# Side-chain replacements at a minibinder interface with TusA

Target, the archaeal sulfurtransferase TusA: MAEEIIPDETLDVRGECCPYPLILTKKKVEQLKSGEILKIIADDPVAPQNIDSWTKKSGNKLLAVRQEGNIYNIFVRRT

Starting design, a 79-residue minibinder: HLSAKERREAMDLLELMTIAHLNVKKMGLSPREEYRKARPRFEIVAKLSRSDIESVFDNMGVSQEDRRDFYDLEHYFLQ

Predicted starting complex, target first:
């Protein structure tokens, strides 16, 4: 069983093409408070890697990427 | 002439576009096809000086080959 991650906010970017899931994620994370968790719901196959790369450069933390069919549930904590 | 805020926003957007471009290539996808599908409006990035663009690429460690690819796509898609 996957560990339970309780997000503080959810961002649904299904239907958005690369690079918009990343752009929208950055904008939303910047609106969070330090320590808050965002769940991103994406169907763009590049979105997990784009978000992973961005968190490493921005100092935010990628907690998990969980795939359900063609949908990715991505969890990011603002550091 | 960009304001300081607009310049920061444009440089941040360029960084995200660069992340996406590199990951699309890494995953074996075509940046040309992905940009065409999304067709993002990146007019503010087009107003950055070459020096600012190169500064972003330097900070990210972008190879000269990838910079050339990006400039070719920018020229093609932003005209």
């Amino acid at each position: 069983m996957a560990e339970e991650i309780i997000p503080d906010e959810t961002l649904d970017v299904r239907g958005e093409c690369c690079p918009y899931p990343l752009i929208l994620t950055k904008k939303k994370v910047e609106q969070l408070k330090s320590g808050e968790i965002l769940k991103i719901i994406a169907d763009d196959p590049v979105a997990p890697q784009n978000i992973d790369s961005w968190t490493k450069k921005s100092g935010n933390k990628l907690l998990a990427v969980r795939q359900e069919g063609n949908i990715y549930n991505i969890f990011v904590r603002r550091t | 002439h960009l304001s300081a805020k607009e310049r920061r926003e444009a440089m941040d957007l360029l960084e995200l576009m660069t992340i996406a471009h590199l990951n699309v290539k890494k995953m074996g996808l075509s940046p040309r096809e992905e940009y065409r599908k999304a067709r993002p409006r990146f007019e503010i990035v087009a107003k950055l000086s070459r020096s600012d663009i190169e500064s972003v690429f330097d900070n990210m460690g972008v190879s000269q080959e990838d910079r050339r690819d990006f400039y070719d796509l920018e020229h093609y898609f932003l005209q």

The site on the target comprised a helical surface (Y20, L22, I23, K26, V46, Q49, N50, S53, W54 and K57) and adjoining loops (C17, C18, P19, D44 and P45). In the starting design, binder helix 1 lay across it, with L16 and I19 against target L22 and W54, N23 among the polar residues around target N50, and V24 and M27 against target V46. All structures and binding outcomes described here were computed, not measured.

## Helix 1 and neighbouring positions

Once A20Q/E34M was introduced, the binder was predicted to bind far more loosely than the starting design, the initial running best. Binder A20 had rested on target P19, and the longer glutamine also reached C18. Binder M34 met target V46, whereas E34 had only grazed target C18. Elsewhere, binder D12 lost its salt bridge to target K26 and binder L16 left target W54, suggesting that added bulk had shifted helix 1.

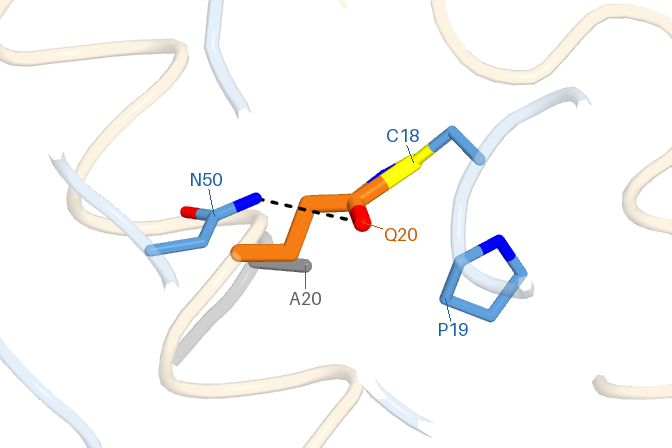
Binder replacement A20Q, with the old side chain in gray, the new one in orange and target C18, P19 and N50 in blue. Here and below, any dashes link polar atoms that lie close in one sampled model; a bond that most other predictions lack is treated as absent in the text.

For D12T/L16V, predicted affinity was greatly diminished versus the running best. Binder L16 had nestled among target L22, I23, K26 and W54, beside the salt bridge from binder D12. The mutant could not be placed reliably, so its contacts were unknown. Threonine lacks the charge for that bridge, however, and the shorter valine may have left the hydrophobic patch underfilled.

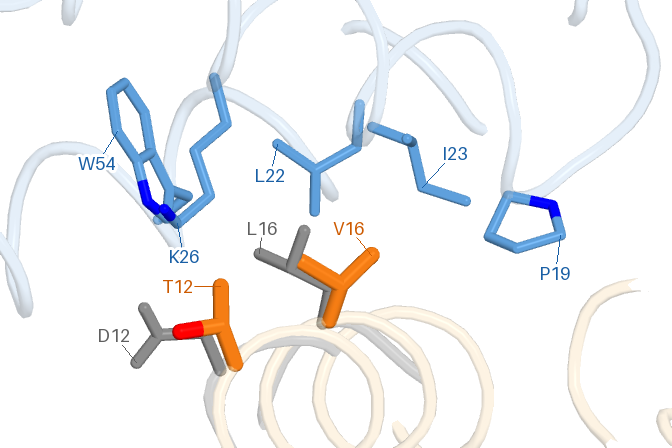
Binder L16V and D12T beside target P19, L22, I23, K26 and W54.

Computed affinity following D12L/L16P/A38D turned out far lower, and no dependable complex emerged. Leucine could not preserve the salt bridge to target K26, and proline at binder position 16 probably distorted helix 1. The aspartate added charge to a binder loop where A38 had lightly touched target P19 and Y20.

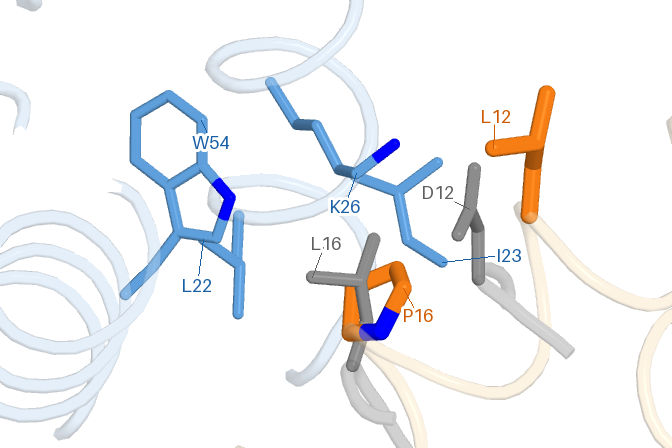
Binder L16P and D12L beside target L22, I23, K26 and W54.

Modelled binding by the L16F/A38L mutant trailed that of the running best by a wide margin. Both replacements enlarged a side chain, one facing the patch around target L22 and the other near target P19 and Y20. Crowding was plausible, but the binding geometry was too uncertain to show it.

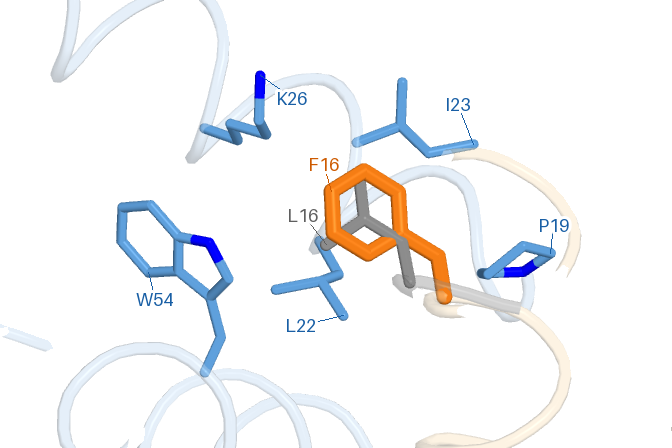
Binder L16F with target P19, L22, I23, K26 and W54.

With N23Y/V24T in place, the binder was expected to hold the target much more loosely. Binder N23 had hydrogen-bonded to target N50, S53 and the backbone of Q49, an arrangement that a bulky tyrosine was unlikely to reproduce. Threonine brought a hydroxyl to the hydrophobic contact between binder V24 and target V46. No trustworthy pose was available to check either explanation.

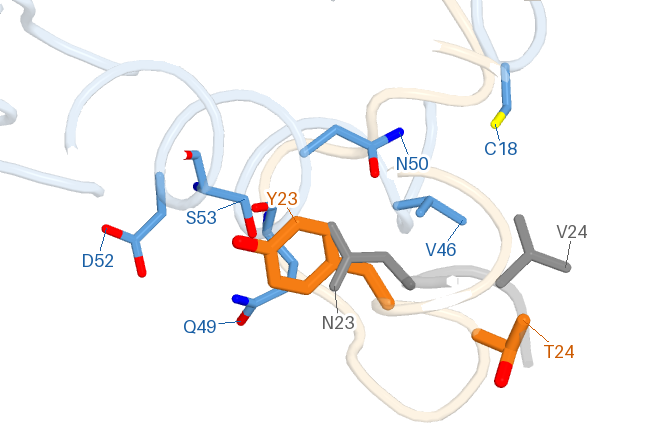
Binder N23Y and V24T, laid onto the earlier design's pose, near target V46, Q49, N50 and S53.

## Contacts around target P19 and K57

For E34Q/Y35F/M60Y, predicted affinity improved greatly over the running best. Binder Y35 had made no lasting contact, whereas F35 settled against target P19, a favourable pairing of aromatic and proline rings. Binder Q34 still only grazed target C18, and binder Y60 lay against target K57 as M60 had, while binder E15 lost its contact with that lysine. The new ring contact offered a likely explanation, although no replacement was tested alone. All three were carried forward in the new running best.

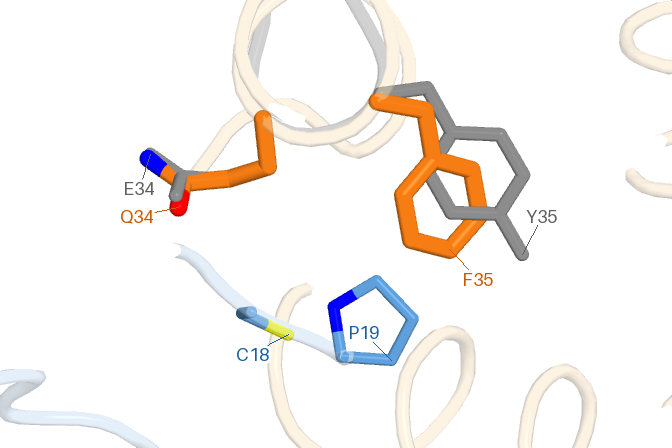
Binder E34Q and Y35F beside target C18 and P19.

Modelled affinity following L16I/F35D/N59R turned out lower. Binder I16 kept target L22, I23 and K26 but missed W54, and binder D35 gave up target P19. Binder R59 hydrogen-bonded to the backbone of target K57, a residue previously engaged by the backbone of binder N59. Binder K37 also left target C17, and binder D12 approached the like-charged target E30. New contacts from binder M27 and L29 to target Q49 and V46, respectively, apparently did not compensate.

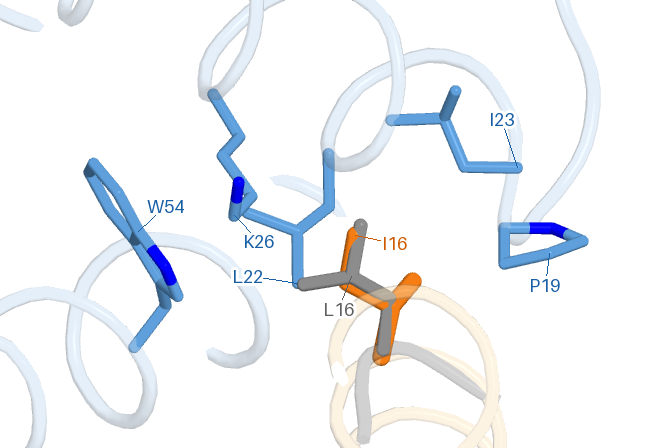
Binder L16I with target P19, L22, I23, K26 and W54.

## Helix 1 and the surface around target V46 and N50

Predicted binding by L13S/L16Q/N23Y fell far behind that of the running best, with no well-defined complex. Polar residues replaced binder L13, which had skimmed target I23, and binder L16, which had covered the hydrophobic patch. Tyrosine again displaced the amide bonded to target Q49, N50 and S53, so both the nonpolar and polar surfaces were probably mismatched.

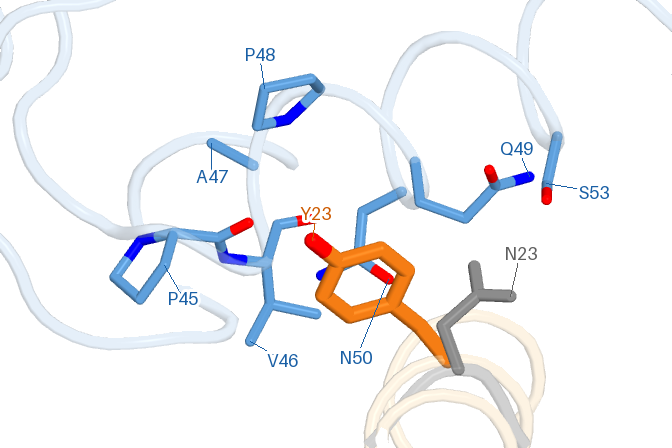
Binder N23Y, laid onto the earlier design's pose, near target V46, Q49, N50 and S53.

Once N23L/M27I was made, the binder bound far more loosely in the prediction, and its placement was unresolved. Leucine resembles asparagine in size but cannot form its side-chain hydrogen bonds, suggesting that polarity mattered at binder position 23. The branched isoleucine may also have fitted target V46 less well than the flexible binder M27.

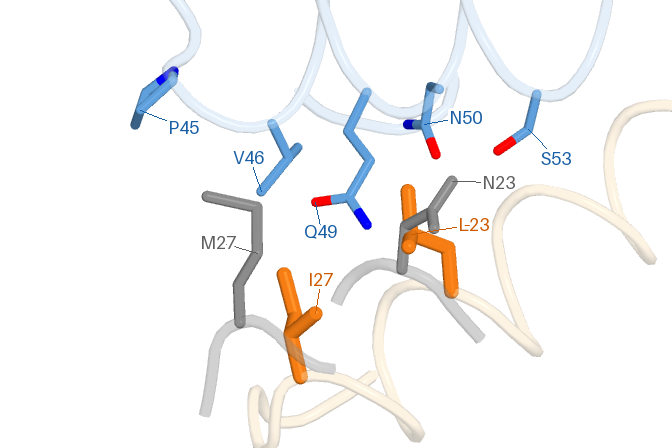
Binder N23L and M27I beside target P45, V46, Q49, N50 and S53.

For V24W/P40M, computed affinity was sharply diminished versus the running best. Binder W24 retained valine's contact with target V46 and extended to target C18. Binder P40 had leaned on target P19, but methionine found no stable partner. That loss, or strain from accommodating tryptophan, may have outweighed the added contact.

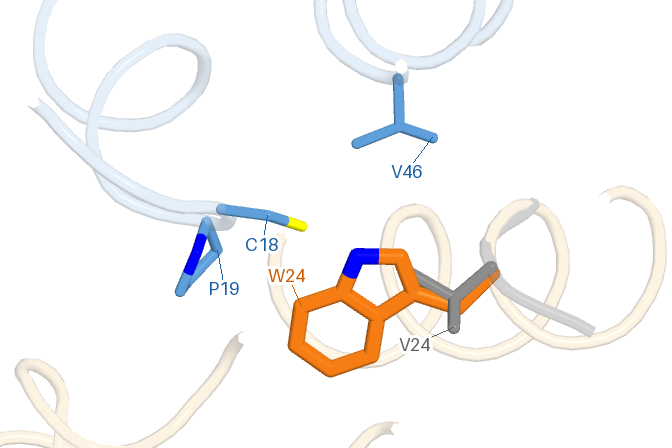
Binder V24W with target C18, P19 and V46.

Predicted affinity following N23S/R41E/N59T turned out essentially unchanged, and the mutant was not carried forward. Binder S23 still touched target Q49 and hydrogen-bonded to N50, but lost the bonds to target S53 and the Q49 backbone. Binder E41 lay against target Y20 and hydrogen-bonded to it, where R41 had scarcely reached, while binder T59 released target K57. Binder I19 shifted from target N50 to S53, binder M27 gained target Q49, and binder L16 lost target W54. Gains and losses may have cancelled.

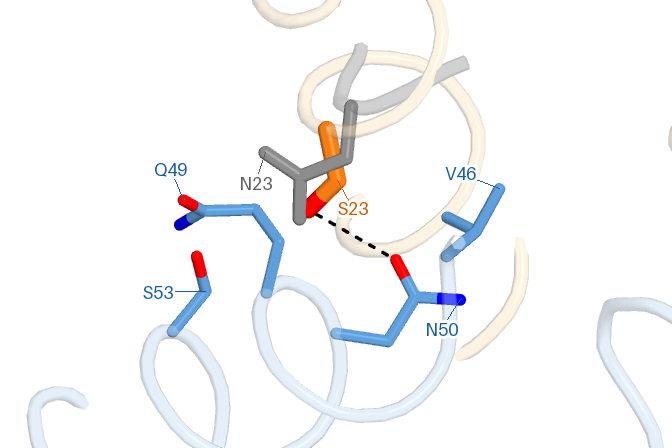
Binder N23S beside target V46, Q49, N50 and S53.

## The target C17–Y20 segment and adjacent hydrophobic patch

Modelled binding by the A38S/R41L mutant surpassed that of the running best. Binder A38 had by now sat against target C17 and Y20, whereas serine only brushed target C18, P19 and Y20. In contrast, binder L41 replaced arginine's marginal contact with close packing against target P19, Y20 and I23. Leucine plausibly suited this largely nonpolar surface, although its effect was not separated from that of serine. Both replacements joined the running best.

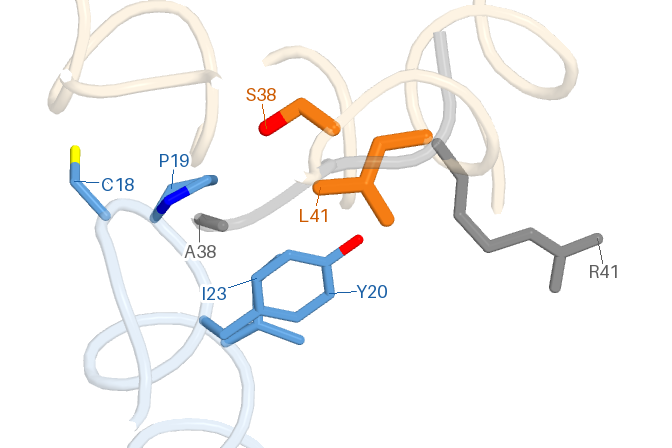
Binder A38S and R41L, with the old binder laid onto the new pose, beside target C18, P19, Y20 and I23.

With I19Q/A20W/S38F introduced, the binder was predicted to bind much more loosely, and no reliable arrangement was found. Binder I19 had fitted against target L22, N50 and W54, where glutamine offered less hydrophobic surface. Binder A20 and S38 had both lain in light contact with target C18 and P19, perhaps with too little room for aromatic rings.

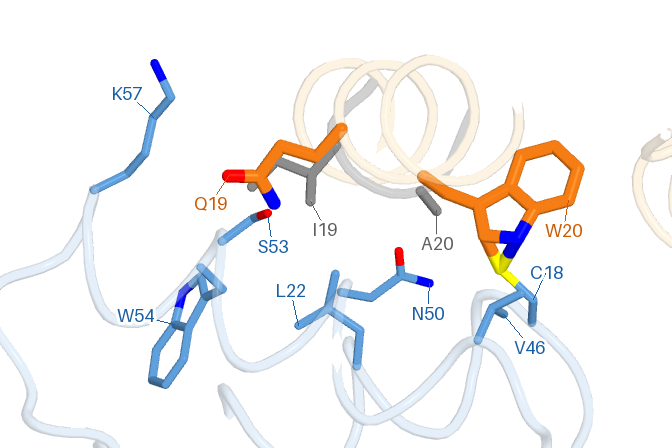
Binder I19Q and A20W near target C18, L22, N50 and W54.

For L16F/F35L/R36L, expected affinity dropped far below that of the running best. Binder F16 kept the same partners as leucine, so its contacts did not explain the drop. Binder L35, however, lost phenylalanine's hold on target C18 and P19, and binder L36 lost arginine's contact with target C17. The backbone hydrogen bond from binder K37 to target Y20 also vanished, as did the contact of binder L41 with target I23, suggesting that this whole edge had loosened.

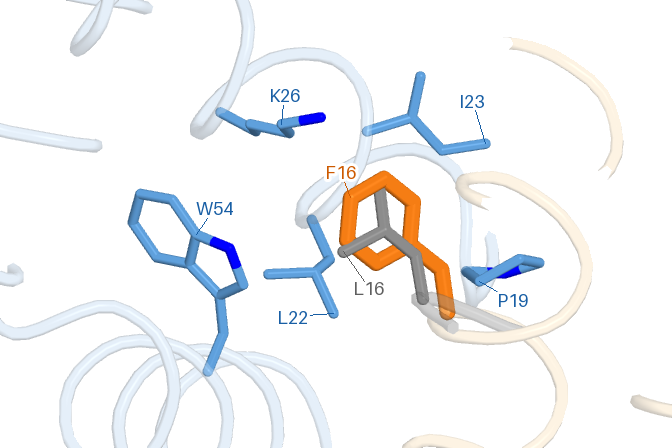
Binder L16F among target P19, L22, I23, K26 and W54.

Computed affinity following L13F/A20I turned out lower. Binder F13 touched target I23 as leucine had, while binder I20 pressed against target C18, P19, L22 and N50, well beyond alanine's light contacts. Binder M27 gained target Q49, but binder I19, V24 and F35 parted from target L22, V46 and C18, respectively. The larger residue at position 20 may have wedged its neighbours away.

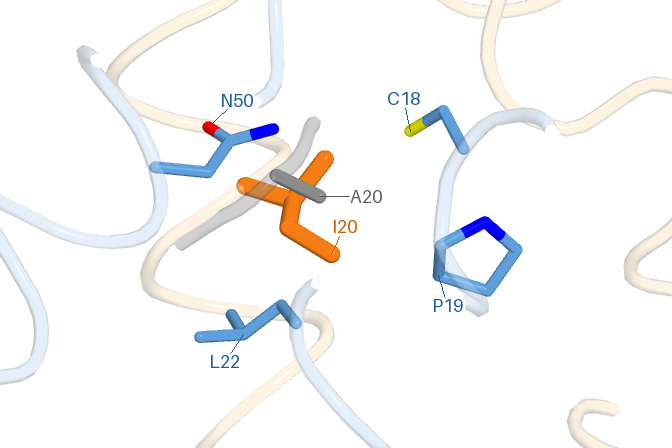
Binder A20I beside target C18, P19, L22 and N50.

Predicted binding by F35K/K37R trailed that of the running best. Binder R37 preserved both lysine's contact with target C17 and its backbone hydrogen bond to target Y20. Binder K35 abandoned target C18 and P19, making loss of the ring the likelier cause. Elsewhere, binder R36 left target C17, binder A20 settled onto target P19, and binder D12 met target K26 while nearing the negatively charged target E30.

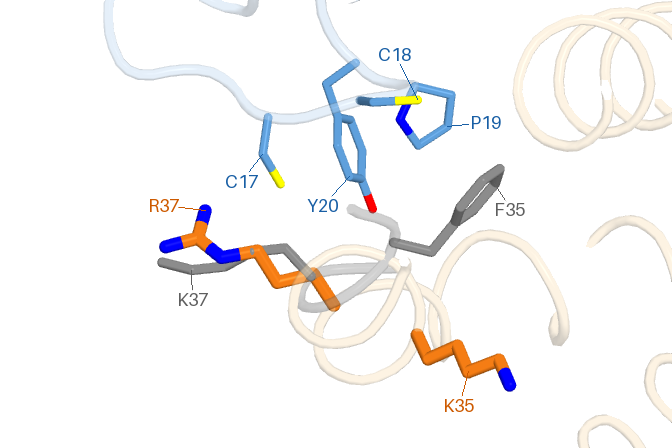
Binder K37R and F35K with target C17, C18, P19 and Y20.

## The interface as a whole

The best design overall carried E34Q/Y35F/A38S/R41L/M60Y. It was predicted to bind far more tightly than the starting design, and its interface was modelled with confidence.

Its sequence was: HLSAKERREAMDLLELMTIAHLNVKKMGLSPREQFRKSRPLFEIVAKLSRSDIESVFDNYGVSQEDRRDFYDLEHYFLQ

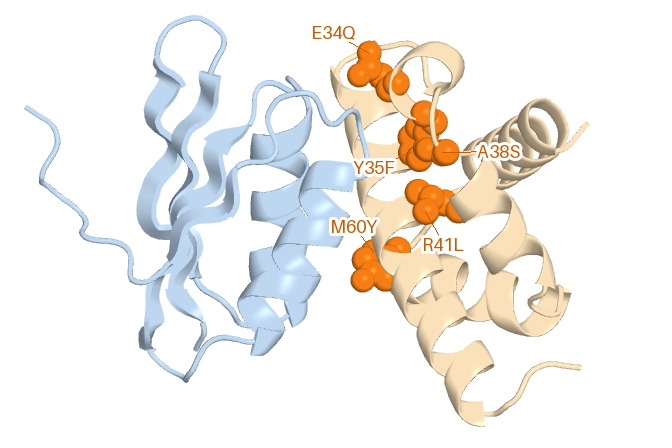
The final complex, with the target in pale blue, the binder in pale orange and side chains that differ from the start as orange spheres.

Because every mutant combined replacements, the preferences at individual positions were inferred. On binder helix 1, the predictions favoured aliphatic L13, L16 and I19 over the patch formed by target L22, I23 and W54, with binder V24 and M27 covering target V46. They also favoured a small residue at binder position 20 and a compact hydrogen-bonding one at 23, facing target Q49, N50 and S53. Asparagine filled the latter role, and serine was tolerated in one combination.

Around the target C17–Y20 segment, the favoured binder had phenylalanine at 35 and leucine at 41, both against target P19, with its R36 and K37 alongside target C17. Binder N59 and Y60 engaged target K57. The predictions argued against mutants that replaced binder L16 or F35, enlarged positions 20 or 38, placed tryptophan at 24 or a bulky or nonpolar residue at 23, or made the hydrophobic face of helix 1 polar.